Sequence edits in a minibinder directed at a Hymenobacter DUF2147 protein

The target is a DUF2147 domain-containing protein from Hymenobacter. Its binding site combines strands bearing polar and aromatic side chains with a largely hydrophobic loop.

Target sequence: MKYLLLPLLLCLQALVPASAQTPLPLGIWADDTGDTHIELYRCGEQLCGRLVWLRTPADANGKPLLDEHHPDPAKRSQPLQNLTVLQNLRYNPQNDRWEDGSLYDPENGRTYSCYVAAAGKDKLEVKGYIGFSLIGRSHYWSRVK

Starting binder, a four-helix protein of 86 residues: SDWPDEAIRNLTKENVEKAREEFAEKVEKKVNLEMYLEGLEILIKATEKRIKLEEDEEKKKNQKDFLDFLREAKKRVEELIKEREQ

Backbone model:
Amino acid sequence: MKYLLLPLLLCLQALVPASAQTPLPLGIWADDTGDTHIELYRCGEQLCGRLVWLRTPADANGKPLLDEHHPDPAKRSQPLQNLTVLQNLRYNPQNDRWEDGSLYDPENGRTYSCYVAAAGKDKLEVKGYIGFSLIGRSHYWSRVK
Amino acid sequence: SDWPDEAIRNLTKENVEKAREEFAEKVEKKVNLEMYLEGLEILIKATEKRIKLEEDEEKKKNQKDFLDFLREAKKRVEELIKEREQ
């Protein structure tokens, strides 16, 4: 029975793990400047992020830094501490990243489209863009906790 | 920083083709169409402004190709939003 060995080859394919098993990037991450730490957390089926630490937490008068560039004047007195900066990120298994989210930059009051992807052990690529990802900037965050 | 203009100024034929591929993928998913439309409108204005300033003919050709694509993409996204609301 020379041809009974063919079924054995099919069993080996069941053991190949999918490379799309990237861990959920929860925890506290330092931005690429080291000036802020962002906590990534699960918000329903999405990934969200908030500012949890600032290297310089107060202005020259010792008062907490505020979201003073926010486009809504009613929100300009809210503190930067615990400000939501990442929202609406959903995992896409085809691209193995959290995408179609928004990234708010309190330094200029602008909101960008964004995605988040693993960039090695304890590293993330966070890309903010306008319309298309080529019109954007990648930032690489490092895990703090 | 005005990095939308910087990126538009440095467009290549390859960059414009990647944008077309990204659009095809995004439009198939029909997710966050309003945010996407807002981005297209920003890029149309930025590209129109860059073309008026651009002196390099090869760069200007790429920018005009991109602008034509952006206008087509905007029209398509507007159609999808209207279809969803029916």

All structures and binding outcomes described here come from computation, and none has been measured. Residues cited with numbers up to 86 belong to the binder, and those with higher numbers to the target.

The target's hydrophobic loop runs from Ile130 to Ile135, and side chains from binder helices 2, 3 and 4 gather around its Phe132. Charged groups flank this contact, with Arg137 facing helix 1, and Glu99 and Asp100 facing helix 2. Each mutant is made from, and compared with, the best design so far, called the incumbent.

1. With tyrosine in place of Ile8, methionine in place of Glu25 and leucine in place of Phe66, predicted binding is far weaker. Of the original residues, only Phe66 makes a substantial contact, against Phe132. The mutant cannot be placed reliably on the target, so there are no new contacts to show which edit is responsible.

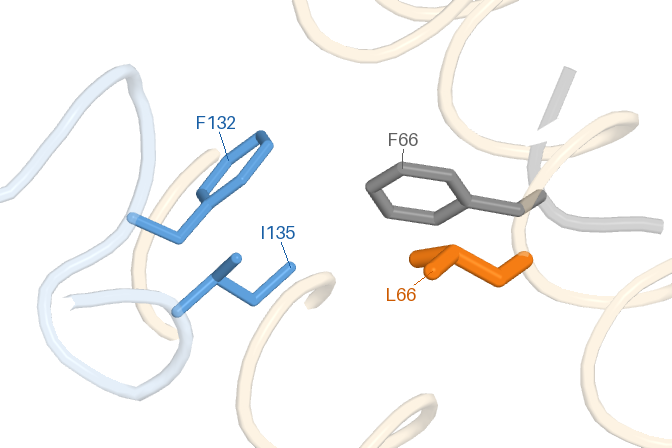
Leucine in place of Phe66, near target Phe132 and Ile135, with the old side chain gray, the new one orange and target residues blue. Dashes in these pictures mark polar contacts in a single prediction; the text goes by what most predictions agree on, which may be fewer bonds.

2. Tyrosine in place of Phe69 is expected to reduce affinity. Either ring reaches Phe132 from helix 4, and Phe23 gains a contact there, but Tyr36 leaves Gly131 and Phe132 while Lys29 loses its salt bridge to Glu99. The added hydroxyl may disturb the packing around the target's ring.

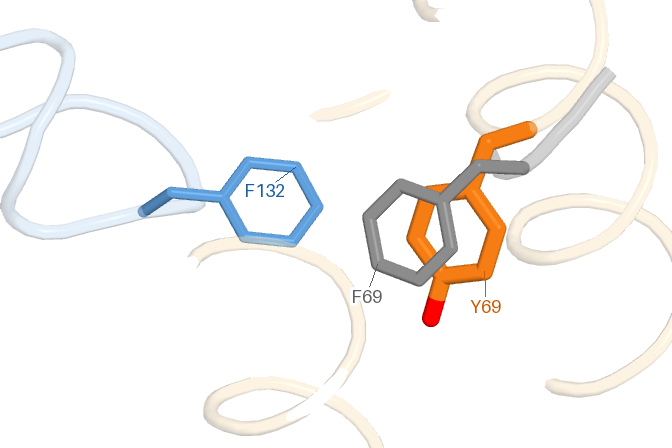
Tyrosine in place of Phe69, beside target Phe132.

3. A mutant with methionine in place of Glu22, leucine in place of Asn32 and valine in place of Leu43 scores far below the incumbent. Originally, Glu22 hydrogen-bonds to Ser133, Asn32 bonds to the Asp100 backbone from a binder loop, and Leu43 rests against Ile130, Phe132 and Ile135. No dependable bound arrangement emerges. Removing two polar anchors while shortening a hydrophobic one is a plausible cause, though the effects cannot be separated.

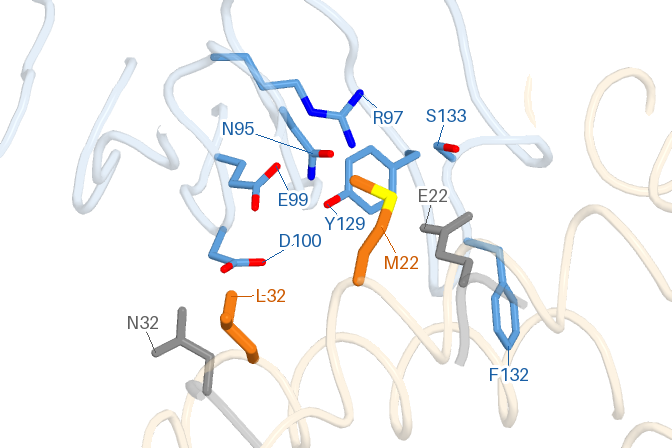
Methionine in place of Glu22 and leucine in place of Asn32, overlaid on the incumbent's pose near target Asp100, Phe132 and Ser133.

4. The modelled interface improves with isoleucine in place of Ala19 and aspartate in place of Glu85, and both edits are carried forward. From helix 2, alanine reaches only Phe132, whereas the larger, branched isoleucine also meets Leu134 and Ile135. Nearby, Lys18 and Phe23 gain contacts with the same loop. Position 85 makes no lasting contact in either form, so fuller hydrophobic packing at position 19 is the likelier explanation, although it is not tested alone.

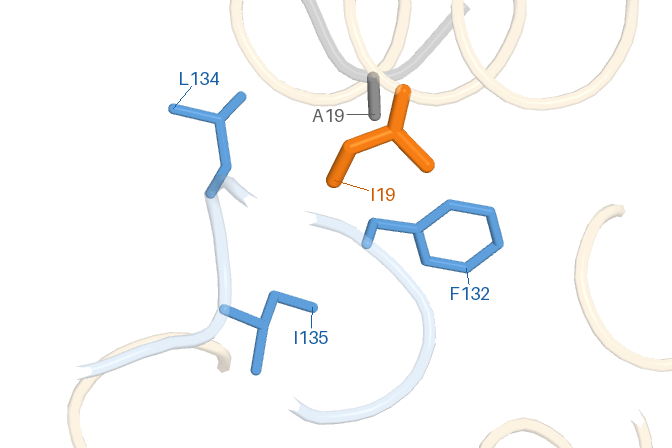
Isoleucine in place of Ala19, with target Phe132, Leu134 and Ile135.

5. Lysine in place of Glu22 has a negative predicted effect. The glutamate on helix 2 lies against Phe132 and hydrogen-bonds to both the backbone and side chain of Ser133, and lysine keeps none of this. The site probably needs a hydrogen-bond acceptor, a role that a carboxylate can fill but a protonated amine cannot.

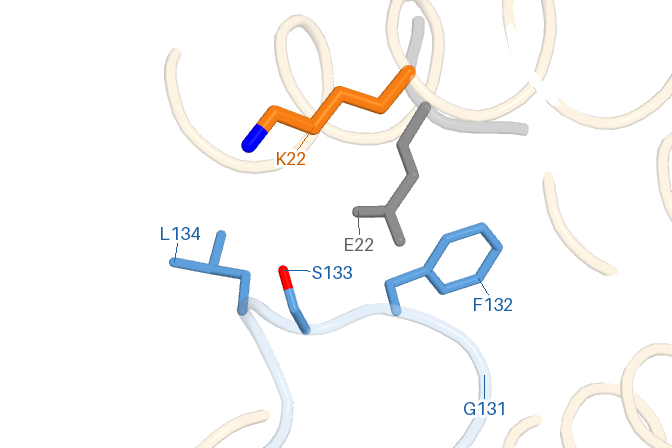
Lysine in place of Glu22, by the target segment from Gly131 to Leu134.

6. Arginine in place of Lys26 leaves predicted binding about the same and is not retained. Lysine pairs with Glu99 and Asp100. Arginine keeps the Asp100 salt bridge and bonds to the Gly131 backbone, while Lys29 takes up Glu99. Either positive side chain appears to suit this acidic patch.

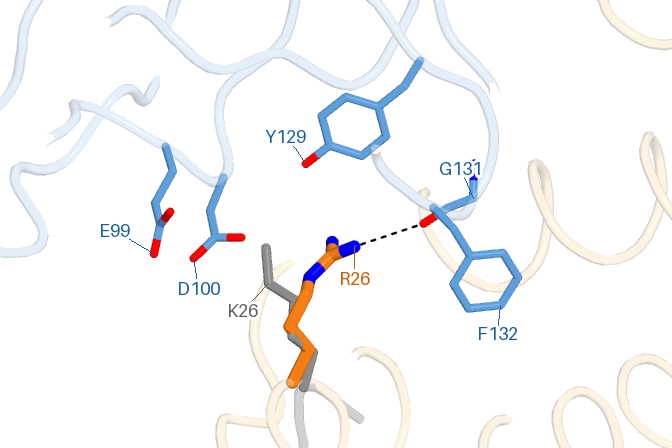
Arginine in place of Lys26, with target Glu99, Asp100 and Gly131.

7. Leucine in place of Met35 is expected to enhance affinity, making this mutant the incumbent. On helix 3, leucine preserves methionine's contacts with Ser102 and Ser113 and adds Thr111. A branched, less flexible side chain may sit more snugly against these small strand residues.

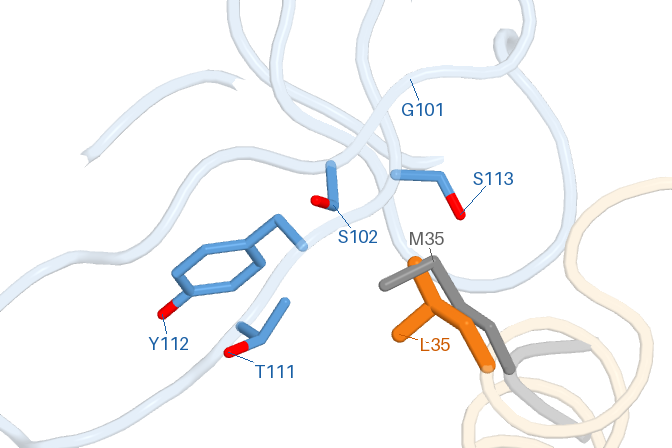
Leucine in place of Met35, facing target Ser102, Thr111 and Ser113.

8. With aspartate in place of Glu25, leucine in place of Lys26 and isoleucine in place of Phe66, the modelled interface deteriorates. None of the new residues holds a contact with the target. Lys26 no longer supplies its salt bridge to Asp100 or its hydrogen bond to Tyr129, and Ile135 loses contact with positions 3, 43 and 66. Both the missing charge and the looser packing could contribute.

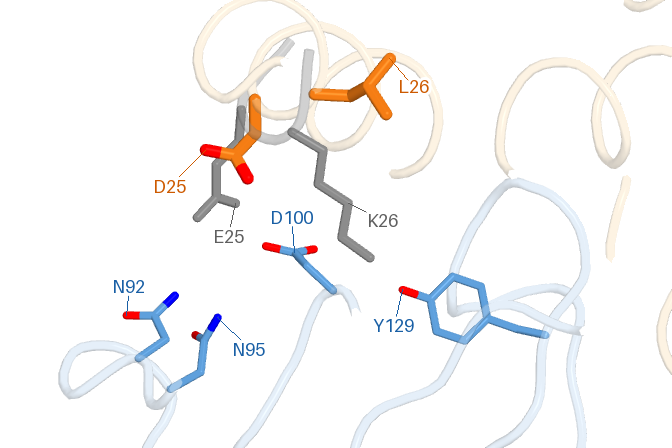
Leucine in place of Lys26 and aspartate in place of Glu25, near target Asn92, Asn95, Asp100 and Tyr129.

9. Asparagine in place of Ala7 scores about level with the incumbent, which stays. This helix 1 position still touches Ile135 and now hydrogen-bonds to the Gly136 backbone. The new bond may only repay the cost of taking the amide out of water.

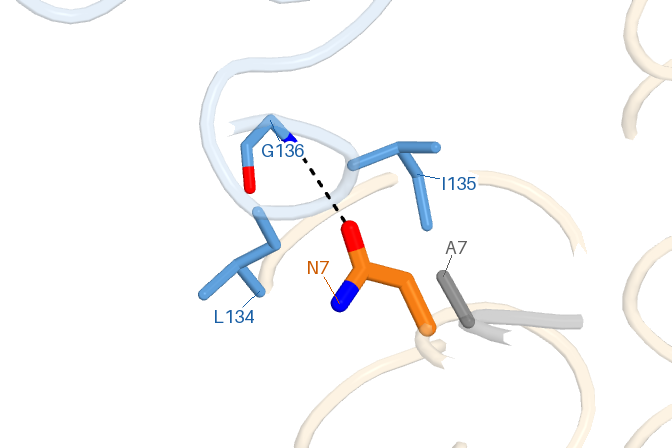
Asparagine in place of Ala7, with target Leu134, Ile135 and Gly136.

10. Tryptophan in place of Leu40, together with leucine in place of Phe69, has a roughly neutral predicted effect, and neither is kept. The tryptophan on helix 3 retains contact with Phe132 and adds packing and a backbone hydrogen bond at Gly131. However, positions 36, 43 and 69 all lose touch with Phe132, so gains and losses may cancel.

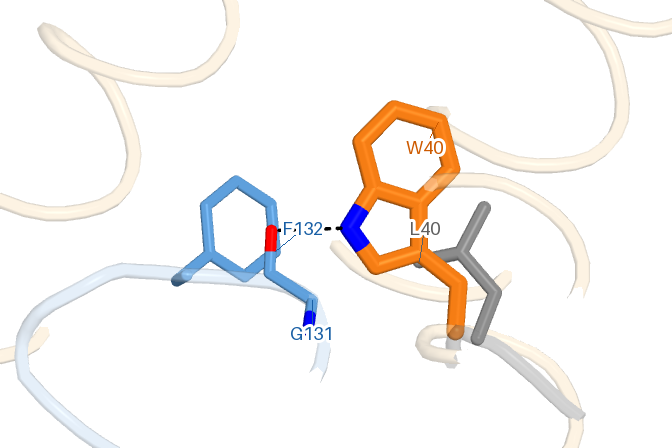
Tryptophan in place of Leu40, beside target Gly131 and Phe132.

11. With glycine in place of Ala7, expected affinity is essentially unchanged and the incumbent stands. Alanine's methyl group rests on Ile135, which glycine only grazes. That small contact seems to contribute little.

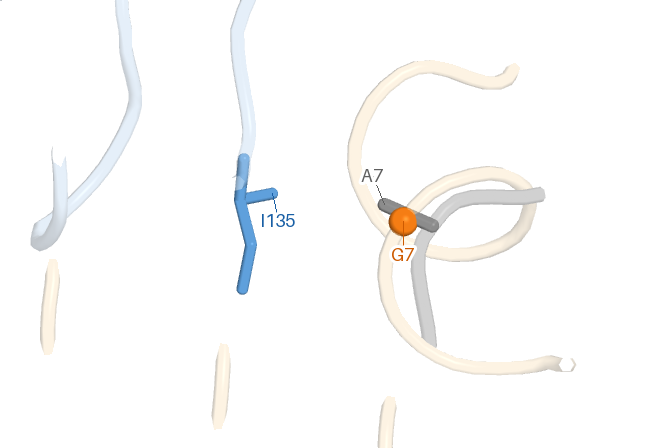
Glycine in place of Ala7, next to target Ile135.

12. Tyrosine in place of Trp3 and methionine in place of Gly39 make predicted binding much weaker. On helix 1, tyrosine keeps Tyr112, Gly136 and Arg137 but loses the broader indole's contacts with Tyr129, Ile130 and Ile135. Methionine presses on Ile130 and Gly131, which glycine scarcely reaches, while Asn32 loses its hydrogen bond and Leu35 leaves Thr111 and Ser113. The smaller ring may cover too little, the added bulk may push helix 3 away, or both.

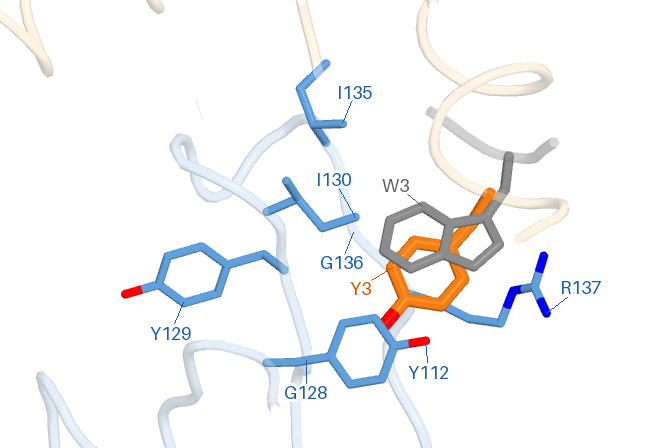
Tyrosine in place of Trp3, among target Tyr112, Tyr129, Ile130, Ile135, Gly136 and Arg137.

13. For methionine in place of Phe23, phenylalanine in place of Lys26 and tryptophan in place of Leu70, the predicted effect is strongly negative. In the incumbent, Phe23 and Leu70 adjoin Phe132, and Lys26 engages Asp100 and Tyr129. The mutant's position on the target is too uncertain to interpret, so a lost salt bridge and crowding around Phe132 remain conjectures.

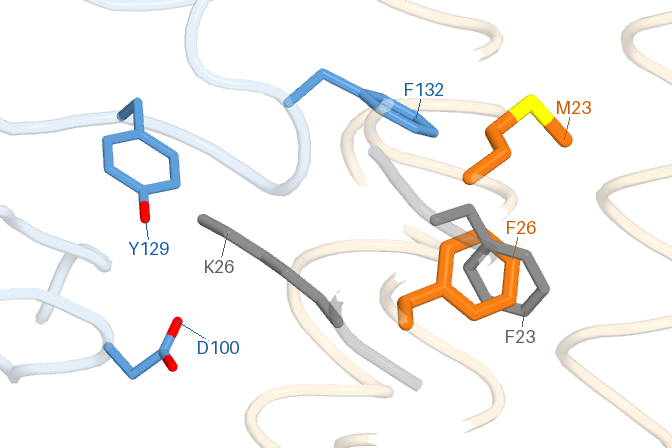
Phenylalanine in place of Lys26 and methionine in place of Phe23, with target Asp100, Tyr129 and Phe132.

14. Glutamine in place of Glu38 makes no appreciable difference to predicted binding and is not adopted. The glutamate on helix 3 only brushes Arg110, whereas glutamine hydrogen-bonds to the Thr111 backbone. As with asparagine at position 7, an extra hydrogen bond brings no evident advantage.

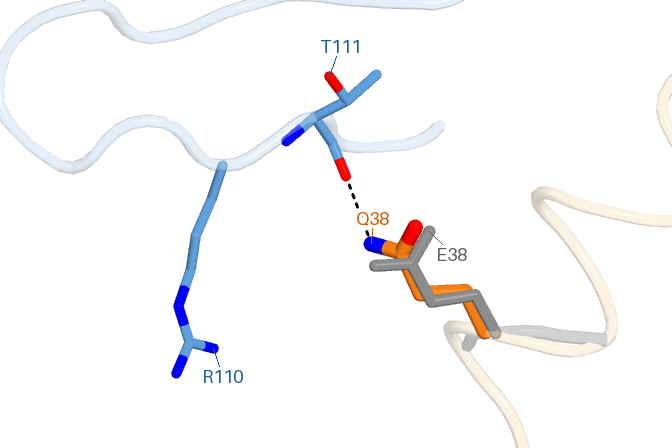
Glutamine in place of Glu38, near target Arg110 and Thr111.

15. Combining aspartate in place of Ala7, arginine in place of Lys26 and phenylalanine in place of Tyr36 gives a mutant that scores above the incumbent and replaces it. Aspartate meets Ile135 and the Gly136 backbone as asparagine does, but adds a salt bridge to Arg137. Arginine maintains the pairing with Asp100, without the bond to Tyr129, and phenylalanine preserves the packing on Gly131 and Phe132. Since Asn7 and Arg26 are each neutral in earlier mutants, the new charge pair is an attractive explanation, but removal of the Tyr36 hydroxyl or a joint effect cannot be excluded.

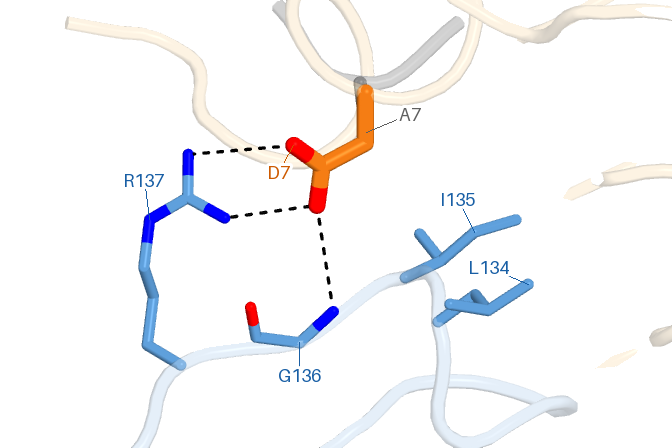
Aspartate in place of Ala7, with target Ile135, Gly136 and Arg137.

16. With alanine in place of Leu70, modelled affinity hardly moves, and the leucine stays. In this incumbent, Leu70 on helix 4 lies at the very edge of contact with Phe132. Alanine falls short of the ring, but Phe66 now touches it and may compensate.

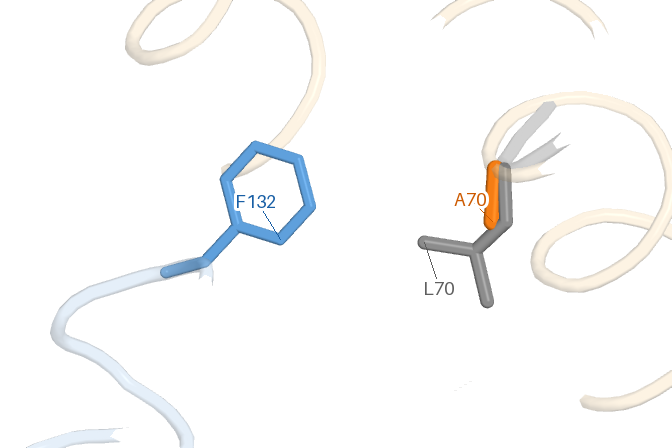
Alanine in place of Leu70, shown with target Phe132.

The best design overall is mutant 15, which differs from the start by Asp7, Ile19, Arg26, Leu35, Phe36 and Asp85. Its predicted binding is far stronger than that of the starting design, and its interface is modelled with confidence.

Final sequence: SDWPDEDIRNLTKENVEKIREEFAERVEKKVNLELFLEGLEILIKATEKRIKLEEDEEKKKNQKDFLDFLREAKKRVEELIKERDQ

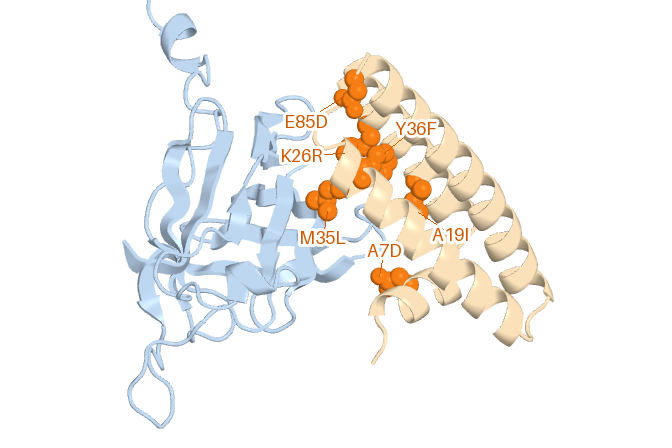
The final complex, with the target pale blue, the binder pale orange and side chains that differ from the start as orange spheres.

The predictions favor a binder that encloses the target's hydrophobic loop in closely fitting nonpolar side chains. Ile19, Phe23, Phe36, Leu40, Leu43 and Phe69 surround Phe132, and the broad ring of Trp3 spans the loop and adjoining strands. At position 35, leucine is preferred to methionine against the strand surface. Around this core, the favored polar groups are an acceptor at position 22 for Ser133, a positive charge at 26 for Asp100, and probably asparagine at 32 for the Asp100 backbone and a negative charge at 7 for Arg137.

The predictions argue against lysine at position 22 and tyrosine at 69. Less certainly, because the edits occur in combination, they also discourage shrinking Trp3 or Leu43, making positions 22, 26 or 32 hydrophobic, replacing Phe66 with an aliphatic residue, and adding bulk at 39 or 70. An extra backbone hydrogen bond is not, on its own, expected to enhance affinity at the positions tried.